Designing a minibinder against a Pseudomonas DUF7716 protein

The target is a DUF7716 domain-containing protein from an unclassified Pseudomonas.

Target sequence: MLRNNQYYSLAEIIDDVRLQGNTGDDFCLYGQDREGMDLQQPYMVADYPDVVGDRVVNPDAVQAEGLGYVYSGQQFADVISVVMMQKPEAGYAECVRALDHYQEHDAFLEL

Starting binder sequence: SEREKTQKIIINVLLDEAQRIIREKGDEELMKEYLELKEEPKKYGMSVSEYLEKVKEFLEYVR

Here is the predicted structure of the unmutated complex.
Amino acid sequence: MLRNNQYYSLAEIIDDVRLQGNTGDDFCLYGQDREGMDLQQPYMVADYPDVVGDRVVNPDAVQAEGLGYVYSGQQFADVISVVMMQKPEAGYAECVRALDHYQEHDAFLEL
Amino acid sequence: SEREKTQKIIINVLLDEAQRIIREKGDEELMKEYLELKEEPKKYGMSVSEYLEKVKEFLEYVR
């Protein structure tokens, strides 16, 4: 079970989605600026940002840590769900590839 | 561009809000429309700004 304003490894977040049926309605992933997702990196789980006019306002805890938006919870959960539908035995490596693929192409990775 | 990056985040936030509303209503036809909306940028070659306006309109429609 994920709690807002807390750090988790990517593997923990993936497991919460695929084992607990989390649909990502209540959180986004935030992290340091980098290319691609990283199983070794912790990500902060926190509320969706506020949209104010043409601006995005991240949660206070995210701002305090100097982190940036990485994934919406729903998109994250959708990517993982599609991986699991295609290959129920998929491991973390396939999930990371799919997450990166979606960010690059706005399309689900076909396994 | 930083403007496009910001617009893409807004798009994702608004799409997720629309999906929450549709799931709460249990409306299968709206869900099909939502899924079609997600495919439109690739299918029709929309700019980020054009897509953002369409997503805003869709969100108001489902509310």

All structures and outcomes described here are model predictions, and none comes from an experiment.

The first trial makes the mutation I9M in the binder's first helix, where Ile9 rests against target Val56 and Tyr69. Predicted binding is weaker, so the starting sequence remains the working design. Methionine reaches the same partners, but its flexible chain may fit them less snugly than branched isoleucine.

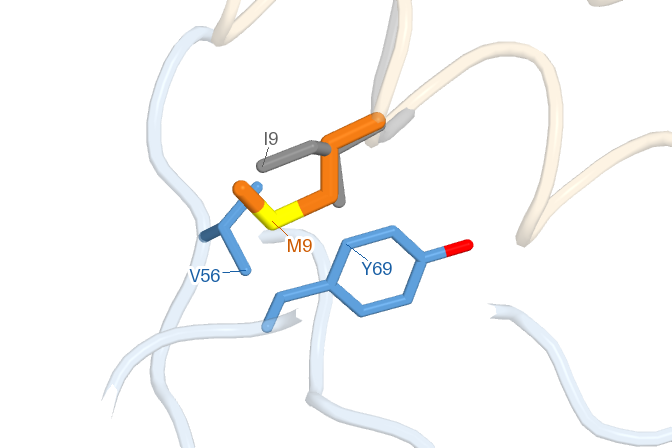
I9M beside target Val56 and Tyr69, with the old side chain gray, the new one orange and target residues blue. Each close-up shows one of several predicted models, with close polar atoms joined by dashes; the description keeps to bonds found in a majority of the models.

Next come N12R and D16E, both in the first helix. Asn12 hydrogen-bonds to target Gln75, while Asp16 hydrogen-bonds to target Tyr48 and Ser72 and, through a backbone interaction, Gln74. The calculation disfavors the pair. Arg12 keeps the bond to Gln75, but Glu16 only lies against Tyr48 and Gln74. The longer acid may overshoot aspartate's partners, although either mutation could be responsible.

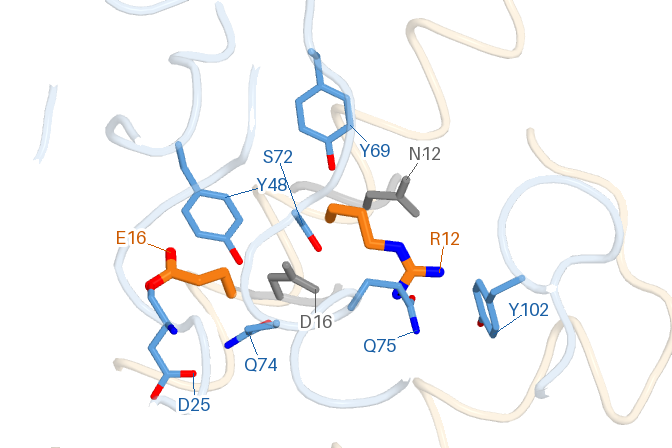
N12R and D16E near target Tyr48, Ser72, Gln74 and Gln75.

N12L changes only Asn12, the partner of target Gln75. This is computed to be strongly unfavorable. Leucine touches target Tyr69 and Gln75 without hydrogen bonding, and binder Gln19 loses its contact with target Gln74. A purely nonpolar side chain probably suits the amide of Gln75 poorly.

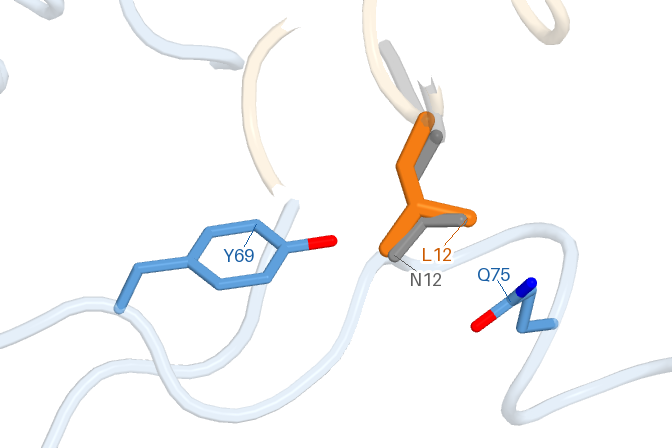
N12L with target Tyr69 and Gln75.

T6I alters a first-helix threonine that just grazes target Asp54, Arg55 and Val56. Predicted binding is essentially unchanged, and the mutation is not kept. Isoleucine only brushes Asp54 and Val56, apparently too distant for its greasier surface to matter.

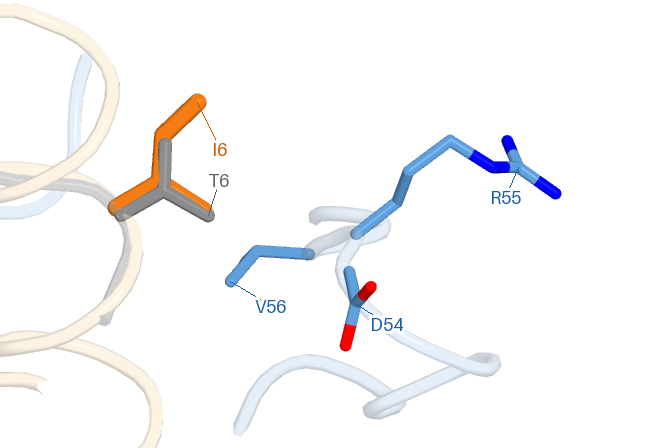
T6I near target Asp54, Arg55 and Val56.

I10L is tried with K42Y. Ile10, in the first helix, sits against target Val51, Asp54 and Val56; Lys42, in the second, hydrogen-bonds to the backbone of target Asp106. Together they give weaker predicted binding. Leucine keeps the same neighbors, tyrosine leans on Asp106 without the bond, and binder Lys56 gains a salt bridge to Asp54. Either the lost bond or leucine's different branching could explain the cost.

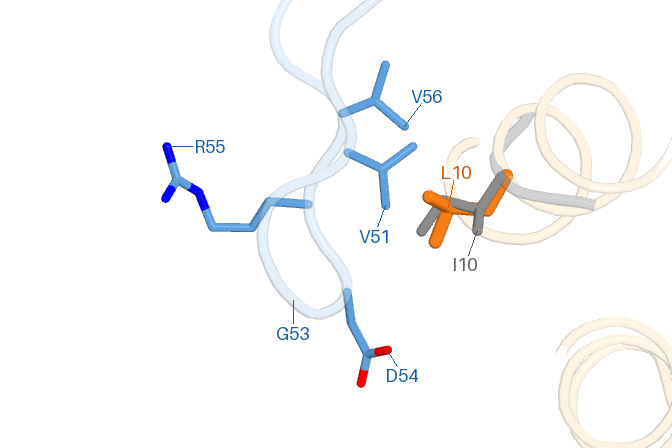
I10L beside target Val51, Asp54 and Val56.

N12Q lengthens the amide side chain that hydrogen-bonds to target Gln75. The calculation favors it, and it enters the working design. Gln12 lies against Gln75 with no hydrogen bond, so that bond is evidently dispensable. The contacts do not explain the gain, though glutamine stays polar and generally suits a helix better than asparagine.

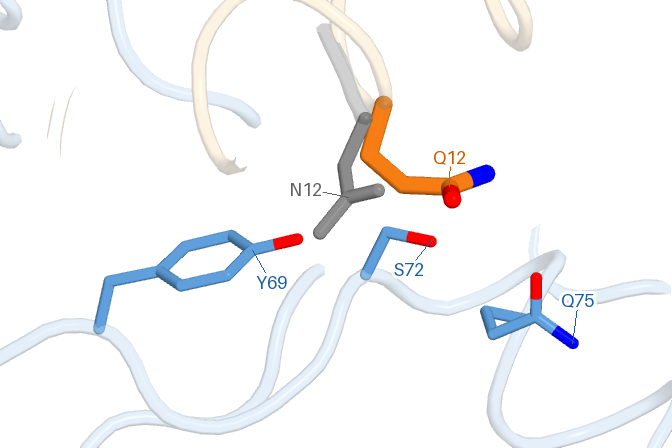
N12Q with target Tyr69, Ser72 and Gln75.

Q19T shortens Gln19, which rests on target Gln74 from the first helix. The calculation shows no real preference, so glutamine stays. Threonine still reaches Gln74, suggesting that this contact does not depend on an amide.

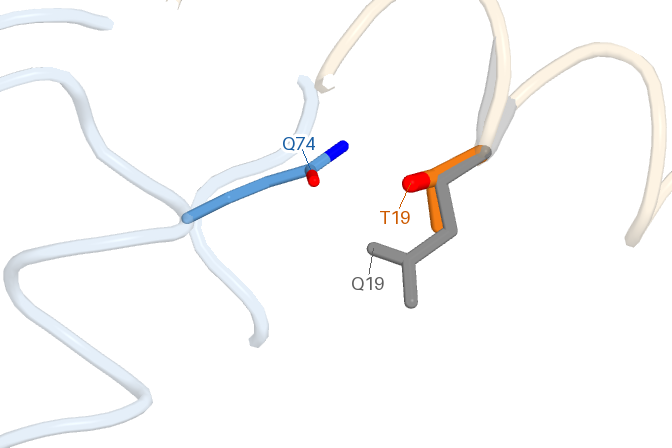
Q19T next to target Gln74.

I9R and R23N are both first-helix mutations. Ile9 covers target Val56 and Tyr69, and Arg23 forms a salt bridge with target Asp25. Predicted binding is much weaker. The binder shifts: Arg9 pairs with target Asp33, Asn23 hydrogen-bonds to target Gln74, and binder Ile10 leaves target Val51 and Val56. Placing a charge on a hydrophobic patch is a plausible cause, but the lost bridge to Asp25 may contribute too.

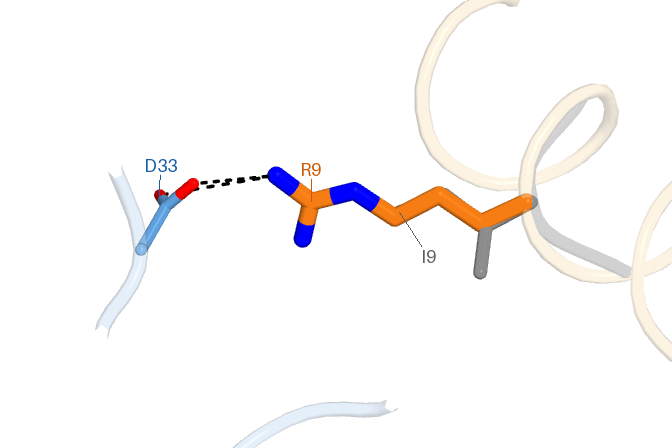
I9R and target Asp33, with the old binder laid onto the new pose.

V13F is combined with Q19T. Val13 nestles against target Tyr48, Pro49 and Val51 from the middle of the first helix, and Gln19 touches target Gln74. The combination is computed to be highly unfavorable. Phe13 loses Pro49, and Thr19 scarcely reaches Gln74. Because Q19T alone was neutral, the likelier culprit is a ring too bulky for valine's place.

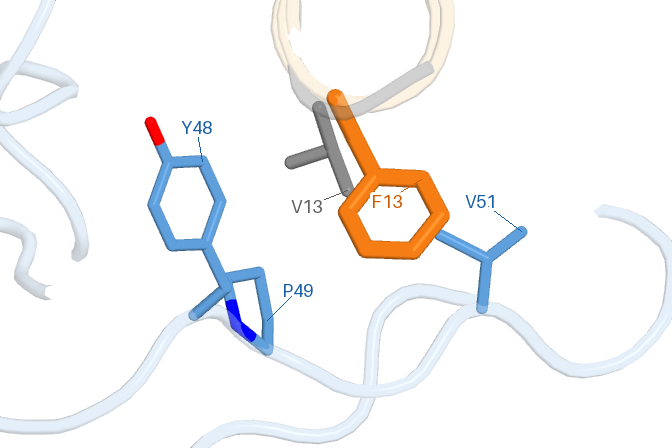
V13F against target Tyr48, Pro49 and Val51.

Another trial joins D16S with Y34W. Asp16 bonds to target Tyr48, Ser72 and Gln74, whereas Tyr34, in the second helix, only skims Gln74. The calculation strongly disfavors this variant. Trp34 is just as peripheral, while Ser16 retains only a touch on Tyr48, and binder Val13 loses contact with that ring. Serine is probably too short to replace the carboxylate, though its effect is not isolated.

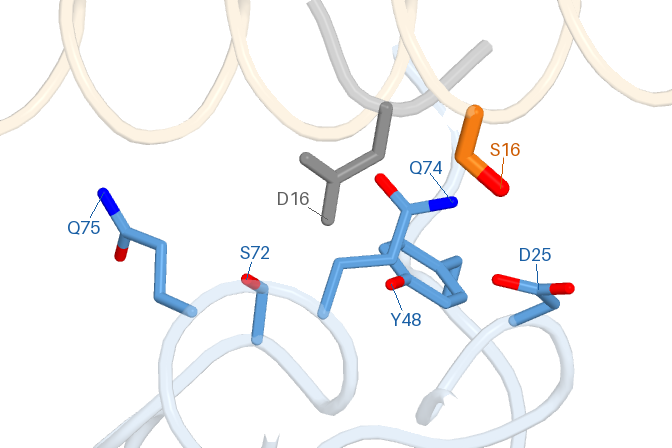
D16S among target Tyr48, Ser72, Gln74 and Gln75.

Q19R and K56R are tested together. Gln19 lies on target Gln74, and Lys56, in the third helix, is at the edge of contact with target Asp54. Predicted binding is stronger, and both mutations join the working design. Arg19 keeps Gln74 and adds a salt bridge to target Asp78; Arg56 bridges to Asp54 and hydrogen-bonds to the backbone of target Gly53. Long, positive side chains seem well matched to these acids, but the credit cannot be divided between them.

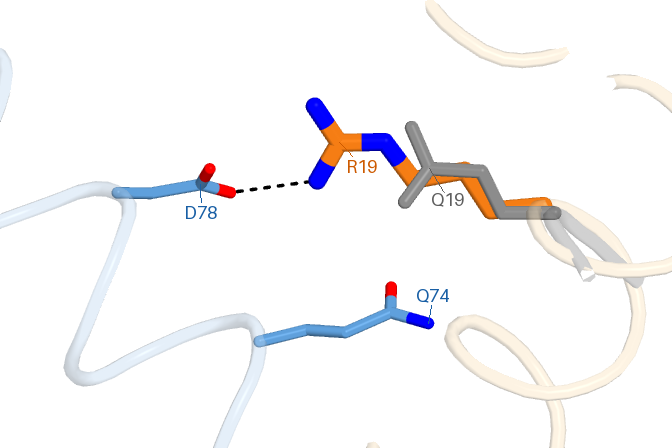
Q19R with target Gln74 and Asp78.

E28K and E40L replace second-helix glutamates that have no lasting contact with the target. The pair is computed to be about neutral and is set aside. Neither new residue reaches the target, which probably explains the indifference. Binder Lys42 loses its bond to the backbone of target Asp106 at no evident cost.

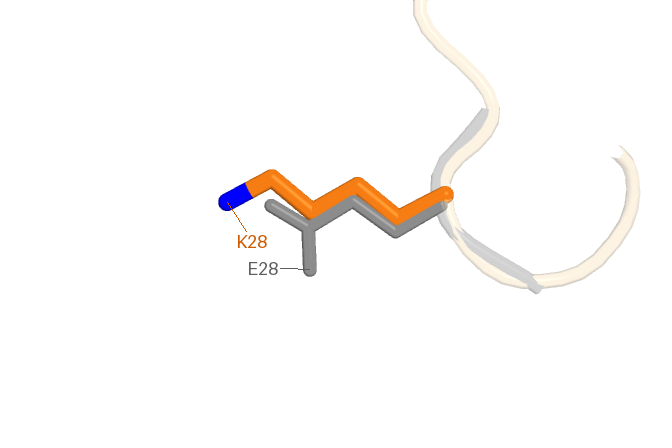
E28K, with no target residue close enough to be drawn.

D16Q puts a longer, neutral amide in place of the aspartate bonded to target Tyr48, Ser72 and Gln74. Predicted binding becomes far weaker. Gln16 still touches Tyr48 and Gln74 but hydrogen-bonds to the backbone of target Asp25 instead. Binder Arg20 loses its own bond to that backbone, Arg19 its bridge to target Asp78, and Val13 its contact with Tyr48. Aspartate thus appears to help seat neighboring residues as well.

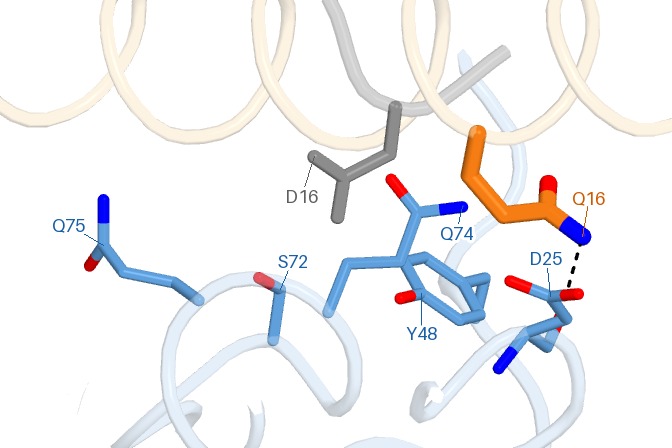
D16Q among target Asp25, Tyr48, Ser72 and Gln74.

I9L is paired with K38H. Ile9 contacts target Val56 and Tyr69, and Lys38 forms a salt bridge from the second helix to target Asp78. The result is computed to be unfavorable. Leucine retains isoleucine's partners, but the shorter, mostly uncharged histidine makes no steady contact. The missing bridge, an altered fit at position 9, or both may be to blame.

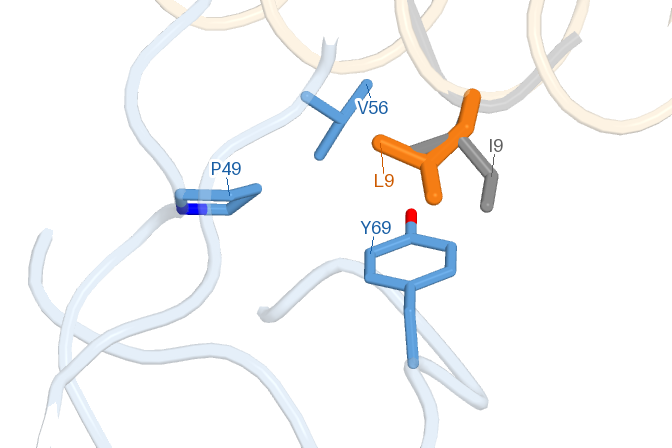
I9L near target Pro49, Val56 and Tyr69.

L14I and R20W both fall in the first helix. Leu14 grazes target Val51, while Arg20 lies along target Asp25 and hydrogen-bonds to its backbone. Predicted binding hardly moves, and neither is adopted. Ile14 has no steady contact, and Trp20 rests on Asp25 without the bond, hinting that a large side chain there may suffice.

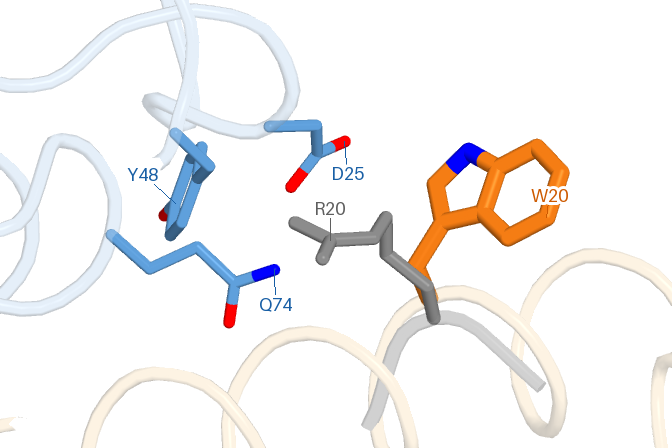
R20W near target Asp25, Tyr48 and Gln74.

K38R is tried with E40L in the second helix, where Lys38 bridges to target Asp78 and Glu40 makes no stable contact. The calculation rates this about level with the working design, which is left as it is. Arg38 preserves the bridge and adds hydrogen bonds to target Gln75 and Tyr102, Leu40 stays clear, and binder Lys42 loses its bond to target Asp106. Extra hydrogen bonds need not bring a predicted gain, perhaps because they replace bonds to water.

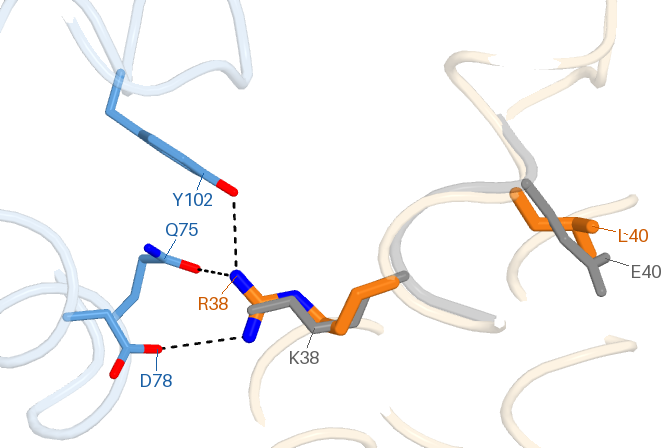
K38R and E40L, with target Gln75, Asp78 and Tyr102.

D16R reverses the charge of the residue that bonds to target Tyr48, Ser72 and Gln74. It is disfavored by the calculation. Arg16 forms a salt bridge with target Asp47 and hydrogen-bonds to the backbone of target Asp25, but the original bonds vanish, as does binder Arg19's bridge to target Asp78. The new charge pair may explain why the penalty is milder than with glutamine.

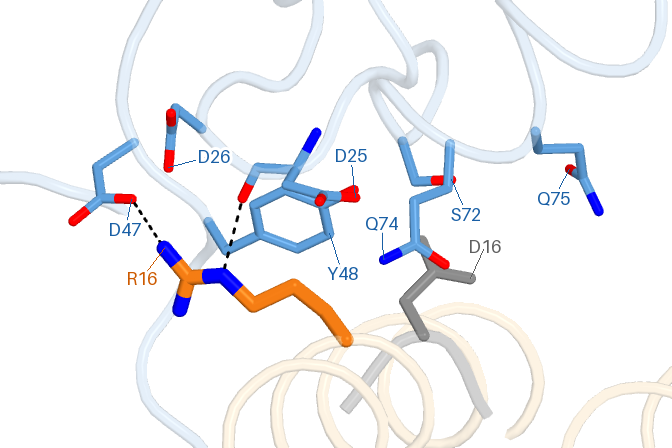
D16R among target Asp25, Asp47, Tyr48, Ser72 and Gln74.

The best design overall carries N12Q, Q19R and K56R. Its predicted binding is much stronger than that of the starting sequence, and its interface is modelled with confidence.

Final binder sequence: SEREKTQKIIIQVLLDEARRIIREKGDEELMKEYLELKEEPKKYGMSVSEYLEKVREFLEYVR

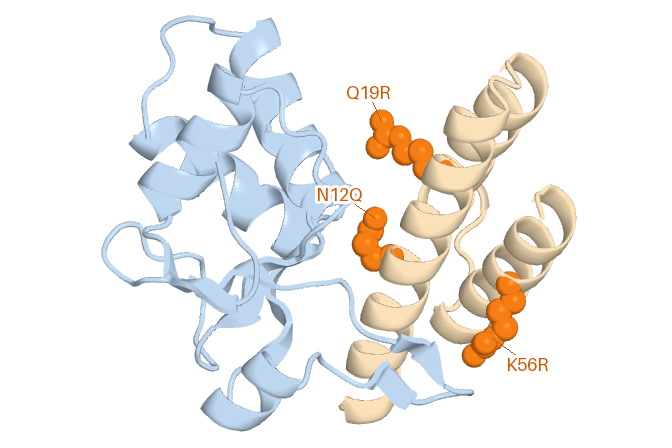
The final complex, with the target pale blue, the binder pale orange and side chains that differ from the start as orange spheres.

The predictions favor a binder whose first helix lays Ile9, Ile10 and Val13 on the target patch formed by Tyr48, Pro49, Val51, Val56 and Tyr69. These positions appear to want compact, beta-branched hydrophobic side chains. Binder position 16 prefers aspartate, whose short carboxylate reaches target Tyr48 and Ser72; every variant replacing it is disfavored. At position 12, beside target Gln75, glutamine does best.

Around this center, the predictions favor positive side chains facing the target's acids: Arg19 and lysine or arginine at 38 for Asp78, Arg56 for Asp54, and possibly Arg23 for Asp25, although these are tested only in paired mutations. Binder positions 6, 14, 20, 28 and 40 tolerate the changes tried. The calculations argue against methionine at 9, leucine at 12 and any departure from Asp16, and, less directly, against a charge at 9 or a bulky ring at 13.